Fitting an antibody to a DUF1934 protein

How can one binder satisfy a surface where oily and charged side chains lie side by side? This site on a DUF1934 domain-containing protein from Bacillaceae mixes aromatic, aliphatic, acidic and basic groups across strands and loops. Covering a nonpolar patch can pay, but taking water away from a nearby charge has a cost. All structures and binding effects described here are computed, not measured.

Target: MSNQVLNVDISVDTEIKDPNGTEEVISRQEKGSYIQRGSLHLIKYKEEMEEVGVVHTTVIITGEKITLKREGPVKMHQVFRIGANTESIYRHPYGQFRMETRTNRMEYYKGEGNRSGKIFIQYEVVLNEDEPREHTLEMKFKEEDA

Starting antibody Fv: VH: QVQLKQSDAELVKPGASVKISCKASGYDFTEYLMHWVKQKPEQGLDWIGYILLIFRYTKYNEKFKDKVTLTADKSSSTASMHLNSLTSEDSAVYFCKRVTPKYFYWGQGTTLTVSS VL: DILMTQSHKFMSTSVGDRVSITCKASQDIGNLLAWYQQKPGRSPKVLIYSASSRYTGVPDRFTGSGSGTDFTLTISNVQSEDLTDYFCQQLNINSVTFGVGTKLELK

Folding the sequences together gives this model.
């Protein structure tokens, strides 16, 4: 059982295809932490959003499940599990959405020496029973240079 | 400082389609709403809908649902409203409006005139 | 949909007076309400957000109050430039609507 804490550079790219086939890629670069406690892997980072505040993000990686938790001006607890249709609430300052997540592909790769890694998830999101949107999430982390 | 710059006034014929654009400069964000609002001369404000960029989710006022399509392009920081099958009832000033918890930004308005 | 009712389409007043413009929501919207001023030919300008927070640069004679369903914009010491249109808007993400507006006119 290993325990590890790294300061990491994190890149997050989310491609979203709406029902009309139009695509958008949302990219972020952040600094954060990678934490390993046995078989539990955590990635934590902050997003400072001008005029809004700070969103704290925790990615929780366990065996067959990845959980994306966002807290602050927006709140979300999204669960990814292959073959499952999971439900959550996306809480926005102006209200909330009922959110369904349907995970089609989910991969987690560790680099040599556990100093880097990549998460890749393909999934559908349904908000308030509207048309599905196709998402592809790619998150990479790498130990900060000294 | 966020600024919303809308496309120029349009004069179009009945039955045509038009695209009105709204370019955001300054801070760009994905967790916020871009609203569209219609105002006929000397009348109130009519909410058309919004787009929420993080999910590319659109919400429409039911009276505009078959008239309007909202899109956005993050790379150009531009939101667009497409109006189809234009009639004289669509002649109005159209505003884009960006909303955050503490900040409210309005575009300058785009005048659409539908005339034969 | 959440209906926003401004009970008076027109209100008459004099410079120096105190006037209150009301807005009622058909459902509890908490504090998700904004007030706008609009002059002819111009875009609306926000006066109040979150029901009672004065927007940057707005004179302190403009005050917002209320929560839930009943909201009030109060203008103390009315100035001639205040004789224009005022709109409320609720911002619930599932049903965004405007009030029909209240025009403030010289008595």
């Amino acid at each position: 059982m290993s325990n590890q804490v790294l300061n990491v550079d994190i890149s997050v790219d989310t491609e979203i295809k709406d029902p009309n086939g139009t695509e958008e890629v949302i990219s972020r670069q952040e600094k954060g932490s990678y934490i390993q406690r046995g078989s539990l892997h955590l990635i934590k980072y902050k997003e400072e959003m001008e005029e809004v505040g700070v969103v704290h993000t925790t990615v929780i990686i366990t065996g067959e499940k990845i959980t994306l938790k966002r807290e602050g001006p927006v709140k979300m607890h999204q669960v990814f599990r292959i073959g499952a249709n999971t439900e959550s609430i996306y809480r926005h300052p102006y209200g909330q959405f009922r959110m369904e997540t349907r995970t089609n592909r989910m991969e987690y790769y560790k680099g040599e020496g556990n100093r880097s890694g990549k998460i890749f998830i393909q999934y559908e999101v349904v908000l308030n029973e509207d048309e599905p949107r196709e998402h592809t999430l790619e998150m990479k982390f790498k130990e900060e240079d000294a | 400082q966020v600024q919303l710059k809308q496309s120029d006034a349009e004069l179009v014929k009945p039955g045509a389609s038009v695209k009105i654009s709204c370019k955001a400069s300054g801070y760009d964000f994905t967790e916020y709403l871009m609203h569209w609002v219609k105002q006929k001369p000397e009348q109130g404000l009519d909410w058309i809908g919004y787009i929420l960029l993080i999910f590319r989710y659109t919400k429409y006022n039911e009276k505009f649902k078959d008239k309007v399509t909202l899109t956005a392009d993050k790379s150009s920081s531009t939101a667009s409203m497409h109006l189809n099958s234009l009639t004289s009832e669509d002649s109005a000033v159209y505003f884009c409006k960006r909303v955050t918890p503490k900040y409210f930004y309005w575009g300058q308005g785009t005048t659409l005139t539908v005339s034969s | 949909d959440i209906l926003m009712t401004q009970s008076h389409k027109f209100m008459s007043t004099s410079v120096g007076d105190r006037v209150s413009i009301t807005c009622k929501a058909s459902q509890d919207i908490g504090n998700l309400l904004a007030w706008y001023q609009q002059k002819p030919g111009r875009s609306p300008k926000v006066l109040i957000y979150s029901a009672s927070s004065r927007y940057t640069g707005v004179p302190d004679r403009f005050t917002g109050s209320g929560s839930g369903t009943d909201f009030t914009l109060t203008i103390s010491n009315v100035q001639s430039e205040d004789l224009t249109d005022y709109f409320c808007q609720q911002l619930n993400i599932n049903s965004v609507t405007f009030g029909v507006g209240t025009k403030l006119e010289l008595k």

Binder residues carry VH or VL and are numbered sequentially along each chain; residues without a prefix belong to the target. Each trial is compared with the reference, the best design up to that point.

What does VL N94->G do in CDR-L3? Prediction: the design binds worse, so the start remains the reference. The asparagine hydrogen-bonds to N128 and the backbone of Q96, whereas glycine makes no lasting contact. Those losses may contribute, as may glycine's greater flexibility.

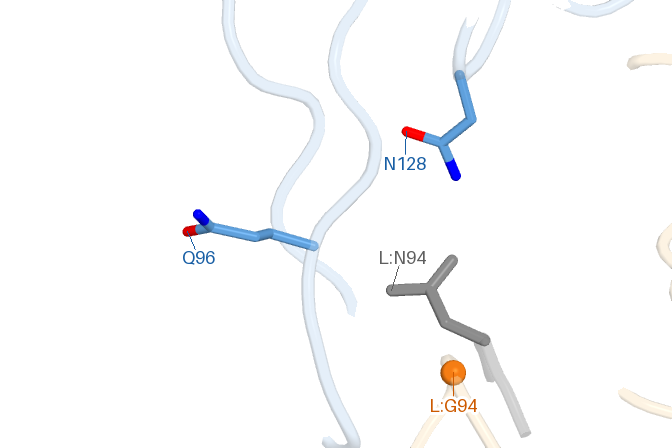
VL N94->G near Q96 and N128, with the old side chain gray, the new one orange and target residues blue. These views use one predicted model apiece and draw its polar contacts as dashes; some don't hold up in repeat predictions, and the text doesn't count them.

How does VL N92->W fare in the same loop? Prediction: it comes out behind and is dropped. Asparagine only grazes Y94, and the much larger tryptophan only grazes Y94 and G95. VL N94 also loses its bond to the Q96 backbone, so the bulk may disturb the loop without finding useful packing.

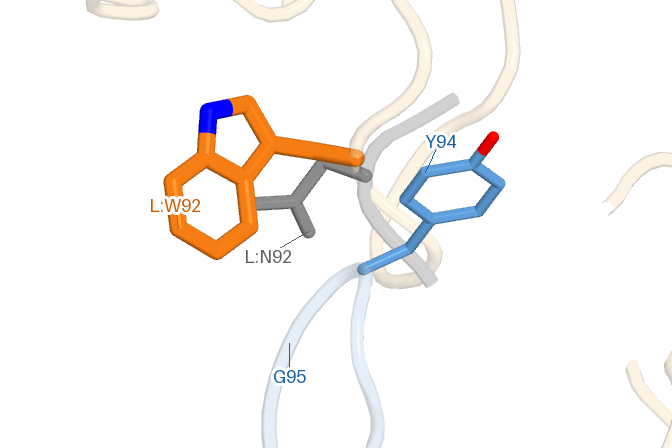
VL N92->W near Y94 and G95.

What follows from VH R56->N in CDR-H2? Prediction: the change is neutral, and the reference stands. Arginine's salt bridges to D18 and E24 disappear, but asparagine still packs against I16 and E24 and adds a hydrogen bond to the I16 backbone. Positive charge seems dispensable here, despite the acidic neighbours.

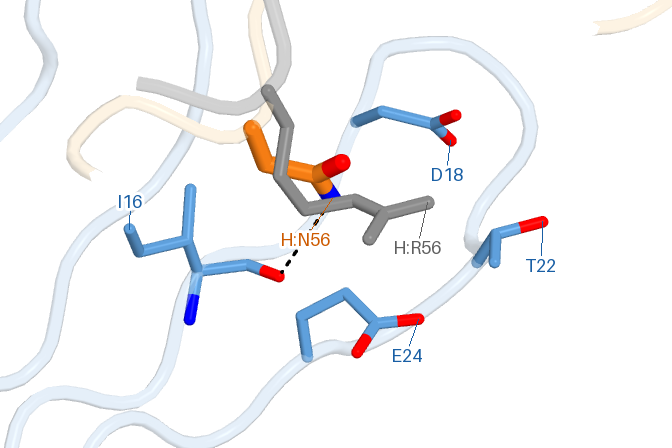
VH R56->N among I16, D18, T22 and E24.

What about VH Y32->H + VH P101->K, in CDR-H1 and CDR-H3? Prediction: together they are harmless but bring no gain, and neither is kept. Histidine rests on V52 as tyrosine does. Lysine keeps proline's contact with P93, loses that with V52 and adds a backbone hydrogen bond to Y94, perhaps an even trade.

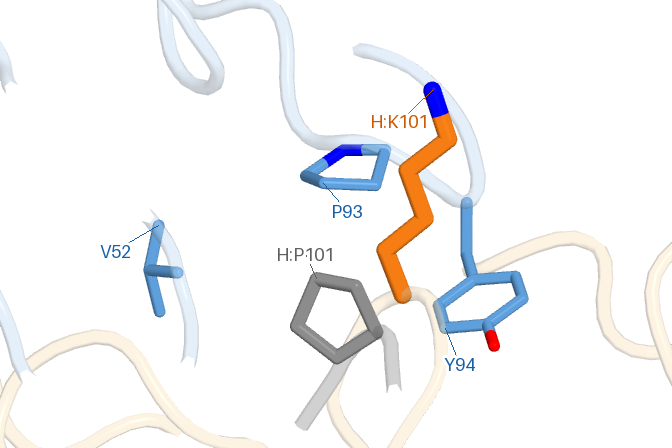
VH P101->K beside V52, P93 and Y94.

How does VH R56->L + VL I93->V compare? Prediction: the pair binds better and becomes the reference. Leucine gives up the salt bridges and lies against I16, D18, T22 and E24, plausibly covering their nonpolar portions. Valine loses isoleucine's contact with H92 but keeps Y94, G95 and F97. This trial alone cannot divide the credit.

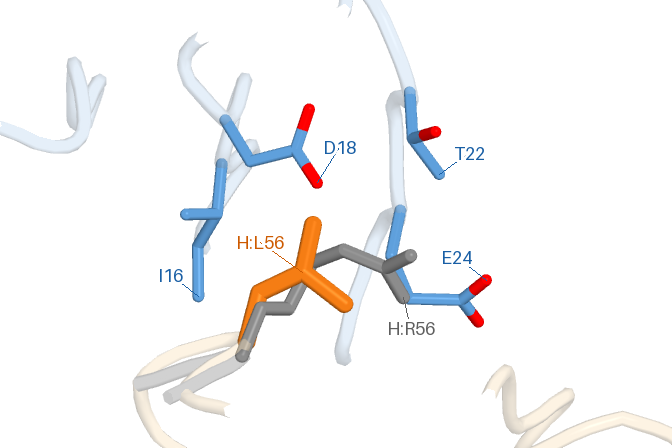
VH R56->L among I16, D18, T22 and E24.

What happens with VL N94->D? Prediction: affinity is essentially unchanged, and asparagine stays. In this reference VL N94 merely brushes N128, and aspartate has no steady partner, so there may be little to lose.

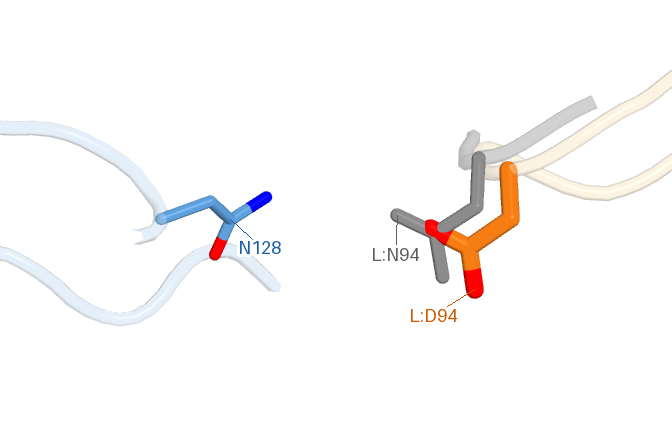
VL N94->D near N128.

What is the effect of VH T100->I in CDR-H3? Prediction: it enhances affinity and is carried forward. Isoleucine retains threonine's packing on V52 and backbone hydrogen bond to Y94, and also reaches E51. Elsewhere VL L32 regains contact with Y94, and VL N94 its bond to Q96. A larger nonpolar side chain probably suits this spot beside a valine.

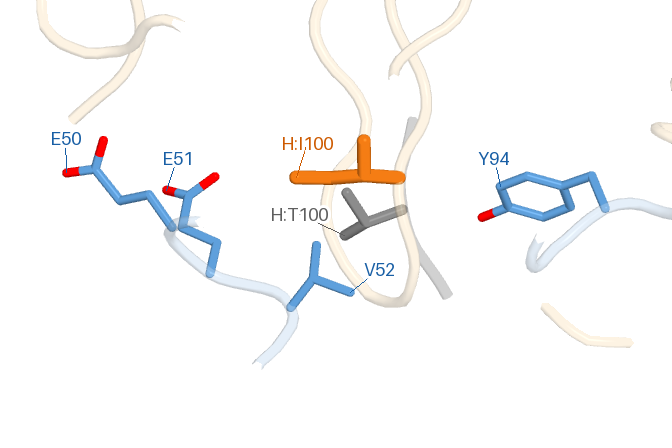
VH T100->I beside E50, E51, V52 and Y94.

How does VH E31->D + VL N94->L turn out? Prediction: the pair is neutral and is left aside. The shorter acid keeps the salt bridge to R70 and the hydrogen bond to Y90, though the backbone bond to H92 goes. Leucine forfeits both of asparagine's hydrogen bonds, so these appear not to be essential, unless new packing elsewhere compensates.

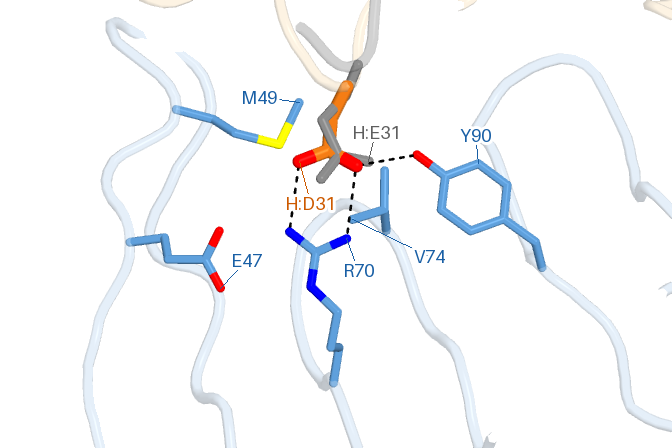
VH E31->D among E47, M49, R70, V74 and Y90.

What does VH Y57->K do in CDR-H2? Prediction: it comes out far behind and is discarded. Tyrosine packs against F97, L127 and D130. Lysine still touches L127 and forms a salt bridge with D130, but leaves F97. An exposed ion pair is probably a poor substitute for a broad ring covering a hydrophobic patch.

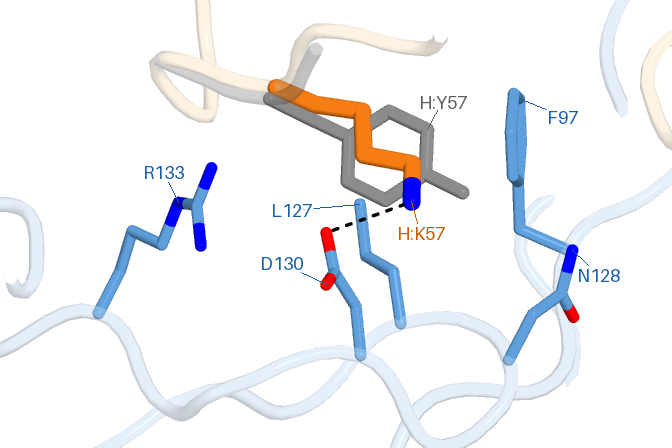
VH Y57->K near F97, L127, N128, D130 and R133.

And VL V93->I, which restores the starting residue? Prediction: the designs are level, so valine stays. Isoleucine adds contacts with H92 and Q96, while both residues make a backbone-to-backbone hydrogen bond with Y94. Since the two seem interchangeable, VH R56->L is the likelier source of the earlier pair's gain.

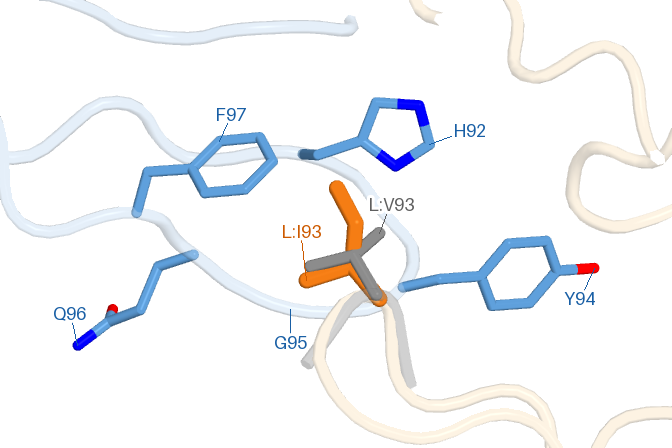
VL V93->I beside H92, Y94, G95, Q96 and F97.

How does VH Y27->N fare in CDR-H1? Prediction: it binds about as well and is not adopted. Tyrosine packs against E50; asparagine does too, adding side-chain and backbone hydrogen bonds. These may only replace bonds that the glutamate would otherwise make with water.

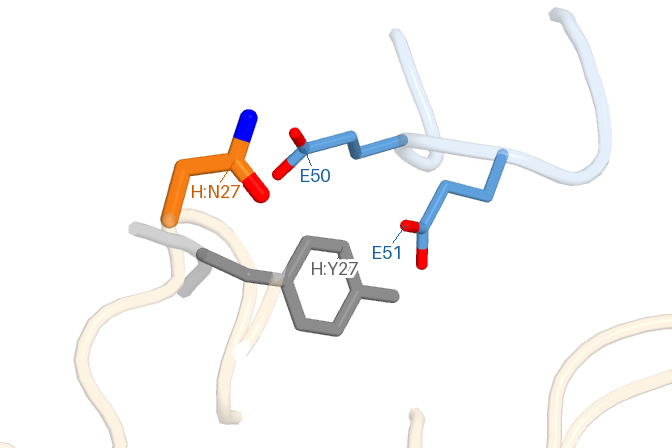
VH Y27->N near E50 and E51.

What about VH G26->K next door? Prediction: it is beneficial and joins the reference. Glycine has no stable contact, whereas lysine leans on E50 and forms a salt bridge with it. VH T30 also gains a hydrogen bond to R28, and VH I100 picks up P93 while losing its bond to Y94. The gain could reflect the new contact or a loop steadied by replacing glycine.

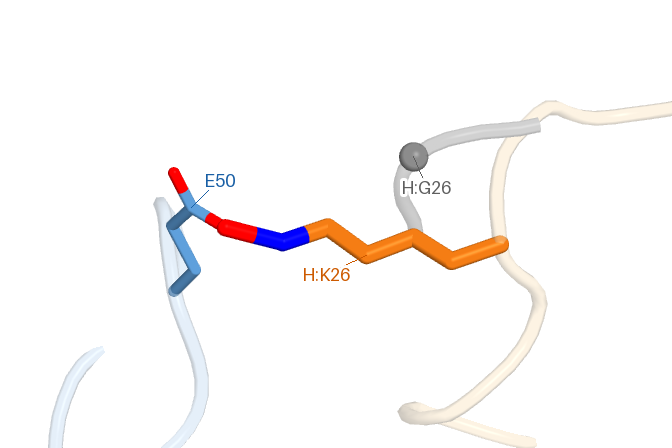
VH G26->K beside E50, with the old binder laid onto the new pose.

What comes of VH T58->E + VL L91->Y, in CDR-H2 and CDR-L3? Prediction: the pair is deleterious, and the reference holds. Threonine hardly reaches the target, while glutamate pairs with R133 but also approaches the like-charged D18. Tyrosine packs on Y94 as leucine does. Repulsion or added bulk could be responsible, but neither change is tested alone.

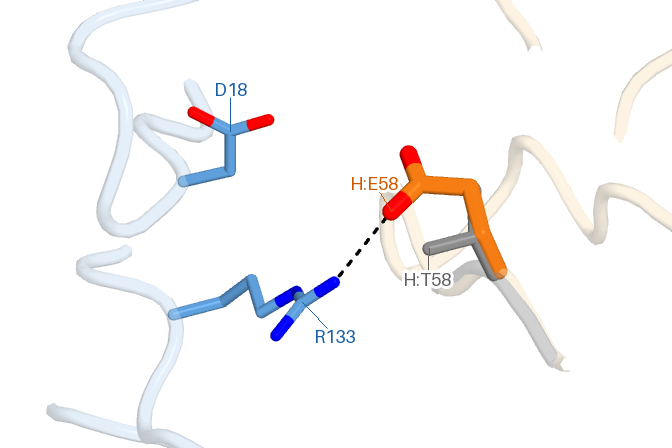
VH T58->E near D18 and R133.

How does VH V99->F + VL N94->S compare, across the two CDR3 loops? Prediction: the combination reduces affinity and is dropped. Phenylalanine, like valine, contacts Y94, while serine loses the bonds to Q96 and N128. Farther off, VH F29 leaves M49 and V52. The larger ring might shift the fit, but its effect cannot be separated from serine's.

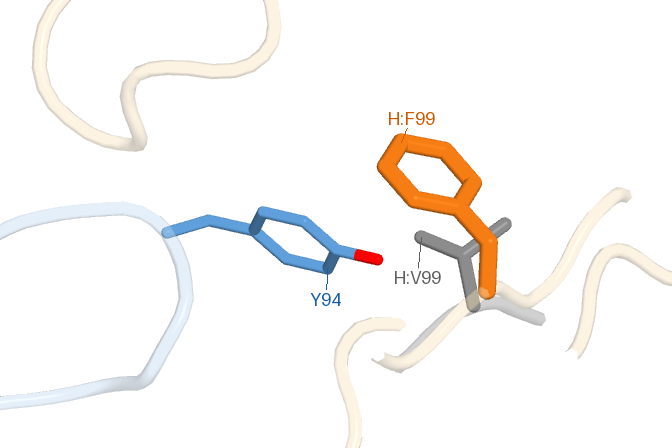
VH V99->F beside Y94.

What happens with VH K26->N? Prediction: binding is much the same, and lysine stays. Asparagine scarcely reaches E50 and makes no salt bridge. The ion pair therefore does not by itself explain lysine's advantage over glycine; having a non-glycine residue here may matter more.

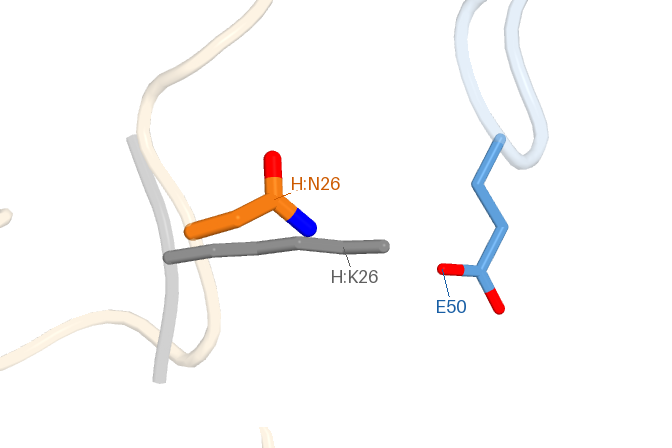
VH K26->N near E50.

What is the effect of VH L53->Q + VL N94->L, in CDR-H2 and CDR-L3? Prediction: the pair is harmful, and neither change is kept. VH L53 packs against E24, but glutamine only skims I16, E24 and I26. The VL leucine again loses asparagine's hydrogen bonds. Its presence in an earlier neutral pair casts suspicion on the glutamine, though the backgrounds differ.

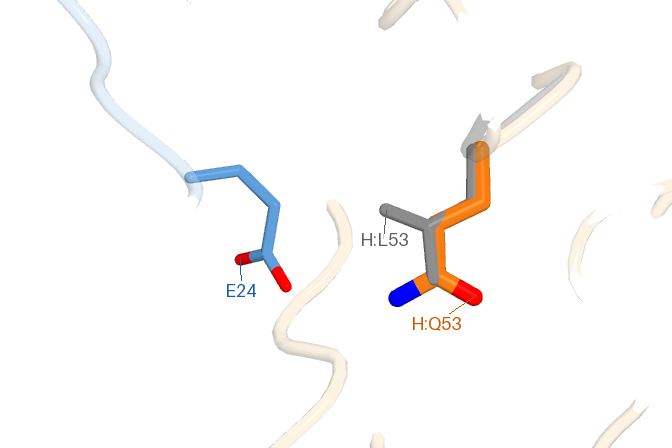
VH L53->Q near E24.

The best design overall carries VH G26->K + VH R56->L + VH T100->I + VL I93->V. It is predicted to bind far better than the start, with a confidently modelled interface.

Final design: VH: QVQLKQSDAELVKPGASVKISCKASKYDFTEYLMHWVKQKPEQGLDWIGYILLIFLYTKYNEKFKDKVTLTADKSSSTASMHLNSLTSEDSAVYFCKRVIPKYFYWGQGTTLTVSS VL: DILMTQSHKFMSTSVGDRVSITCKASQDIGNLLAWYQQKPGRSPKVLIYSASSRYTGVPDRFTGSGSGTDFTLTISNVQSEDLTDYFCQQLNVNSVTFGVGTKLELK

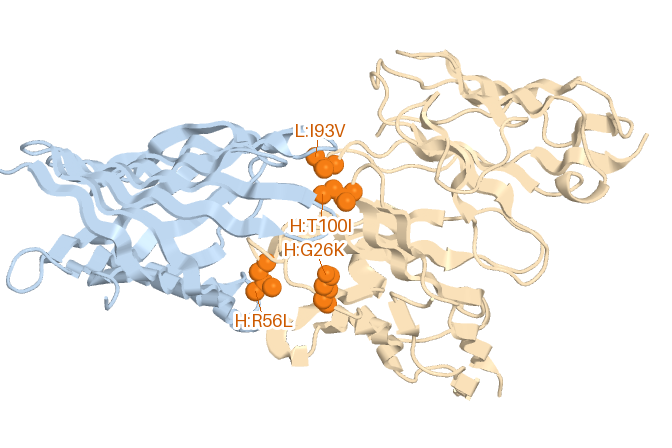
The whole final complex, with the target pale blue, the binder pale orange and side chains that differ from the start as orange spheres.

So what does this target want? The predictions favor nonpolar coverage, most clearly the ring of VH Y57 over F97 and L127, flanked by VH L52 and VH F55. They also favor isoleucine at VH 100, near V52 and P93, and probably leucine at VH 56 and VH 53, near E24. Around Y94, the modelled interface uses aliphatic residues at VH 99, VL 91 and VL 93, with valine or isoleucine serving at VL 93.

Among polar positions, an acid at VH 31 keeps its modelled links to R70 and Y90, and lysine or asparagine looks preferable to glycine at VH 26. Asparagine is a reasonable choice at VL 94, although its hydrogen bonds come and go.

The predictions argue against lysine at VH 57, glycine at VL 94 and tryptophan at VL 92. More tentatively, they discourage larger rings beside Y94 and an acid near D18. A new salt bridge alone is no reason to expect tighter binding to this site, especially when it costs hydrophobic packing.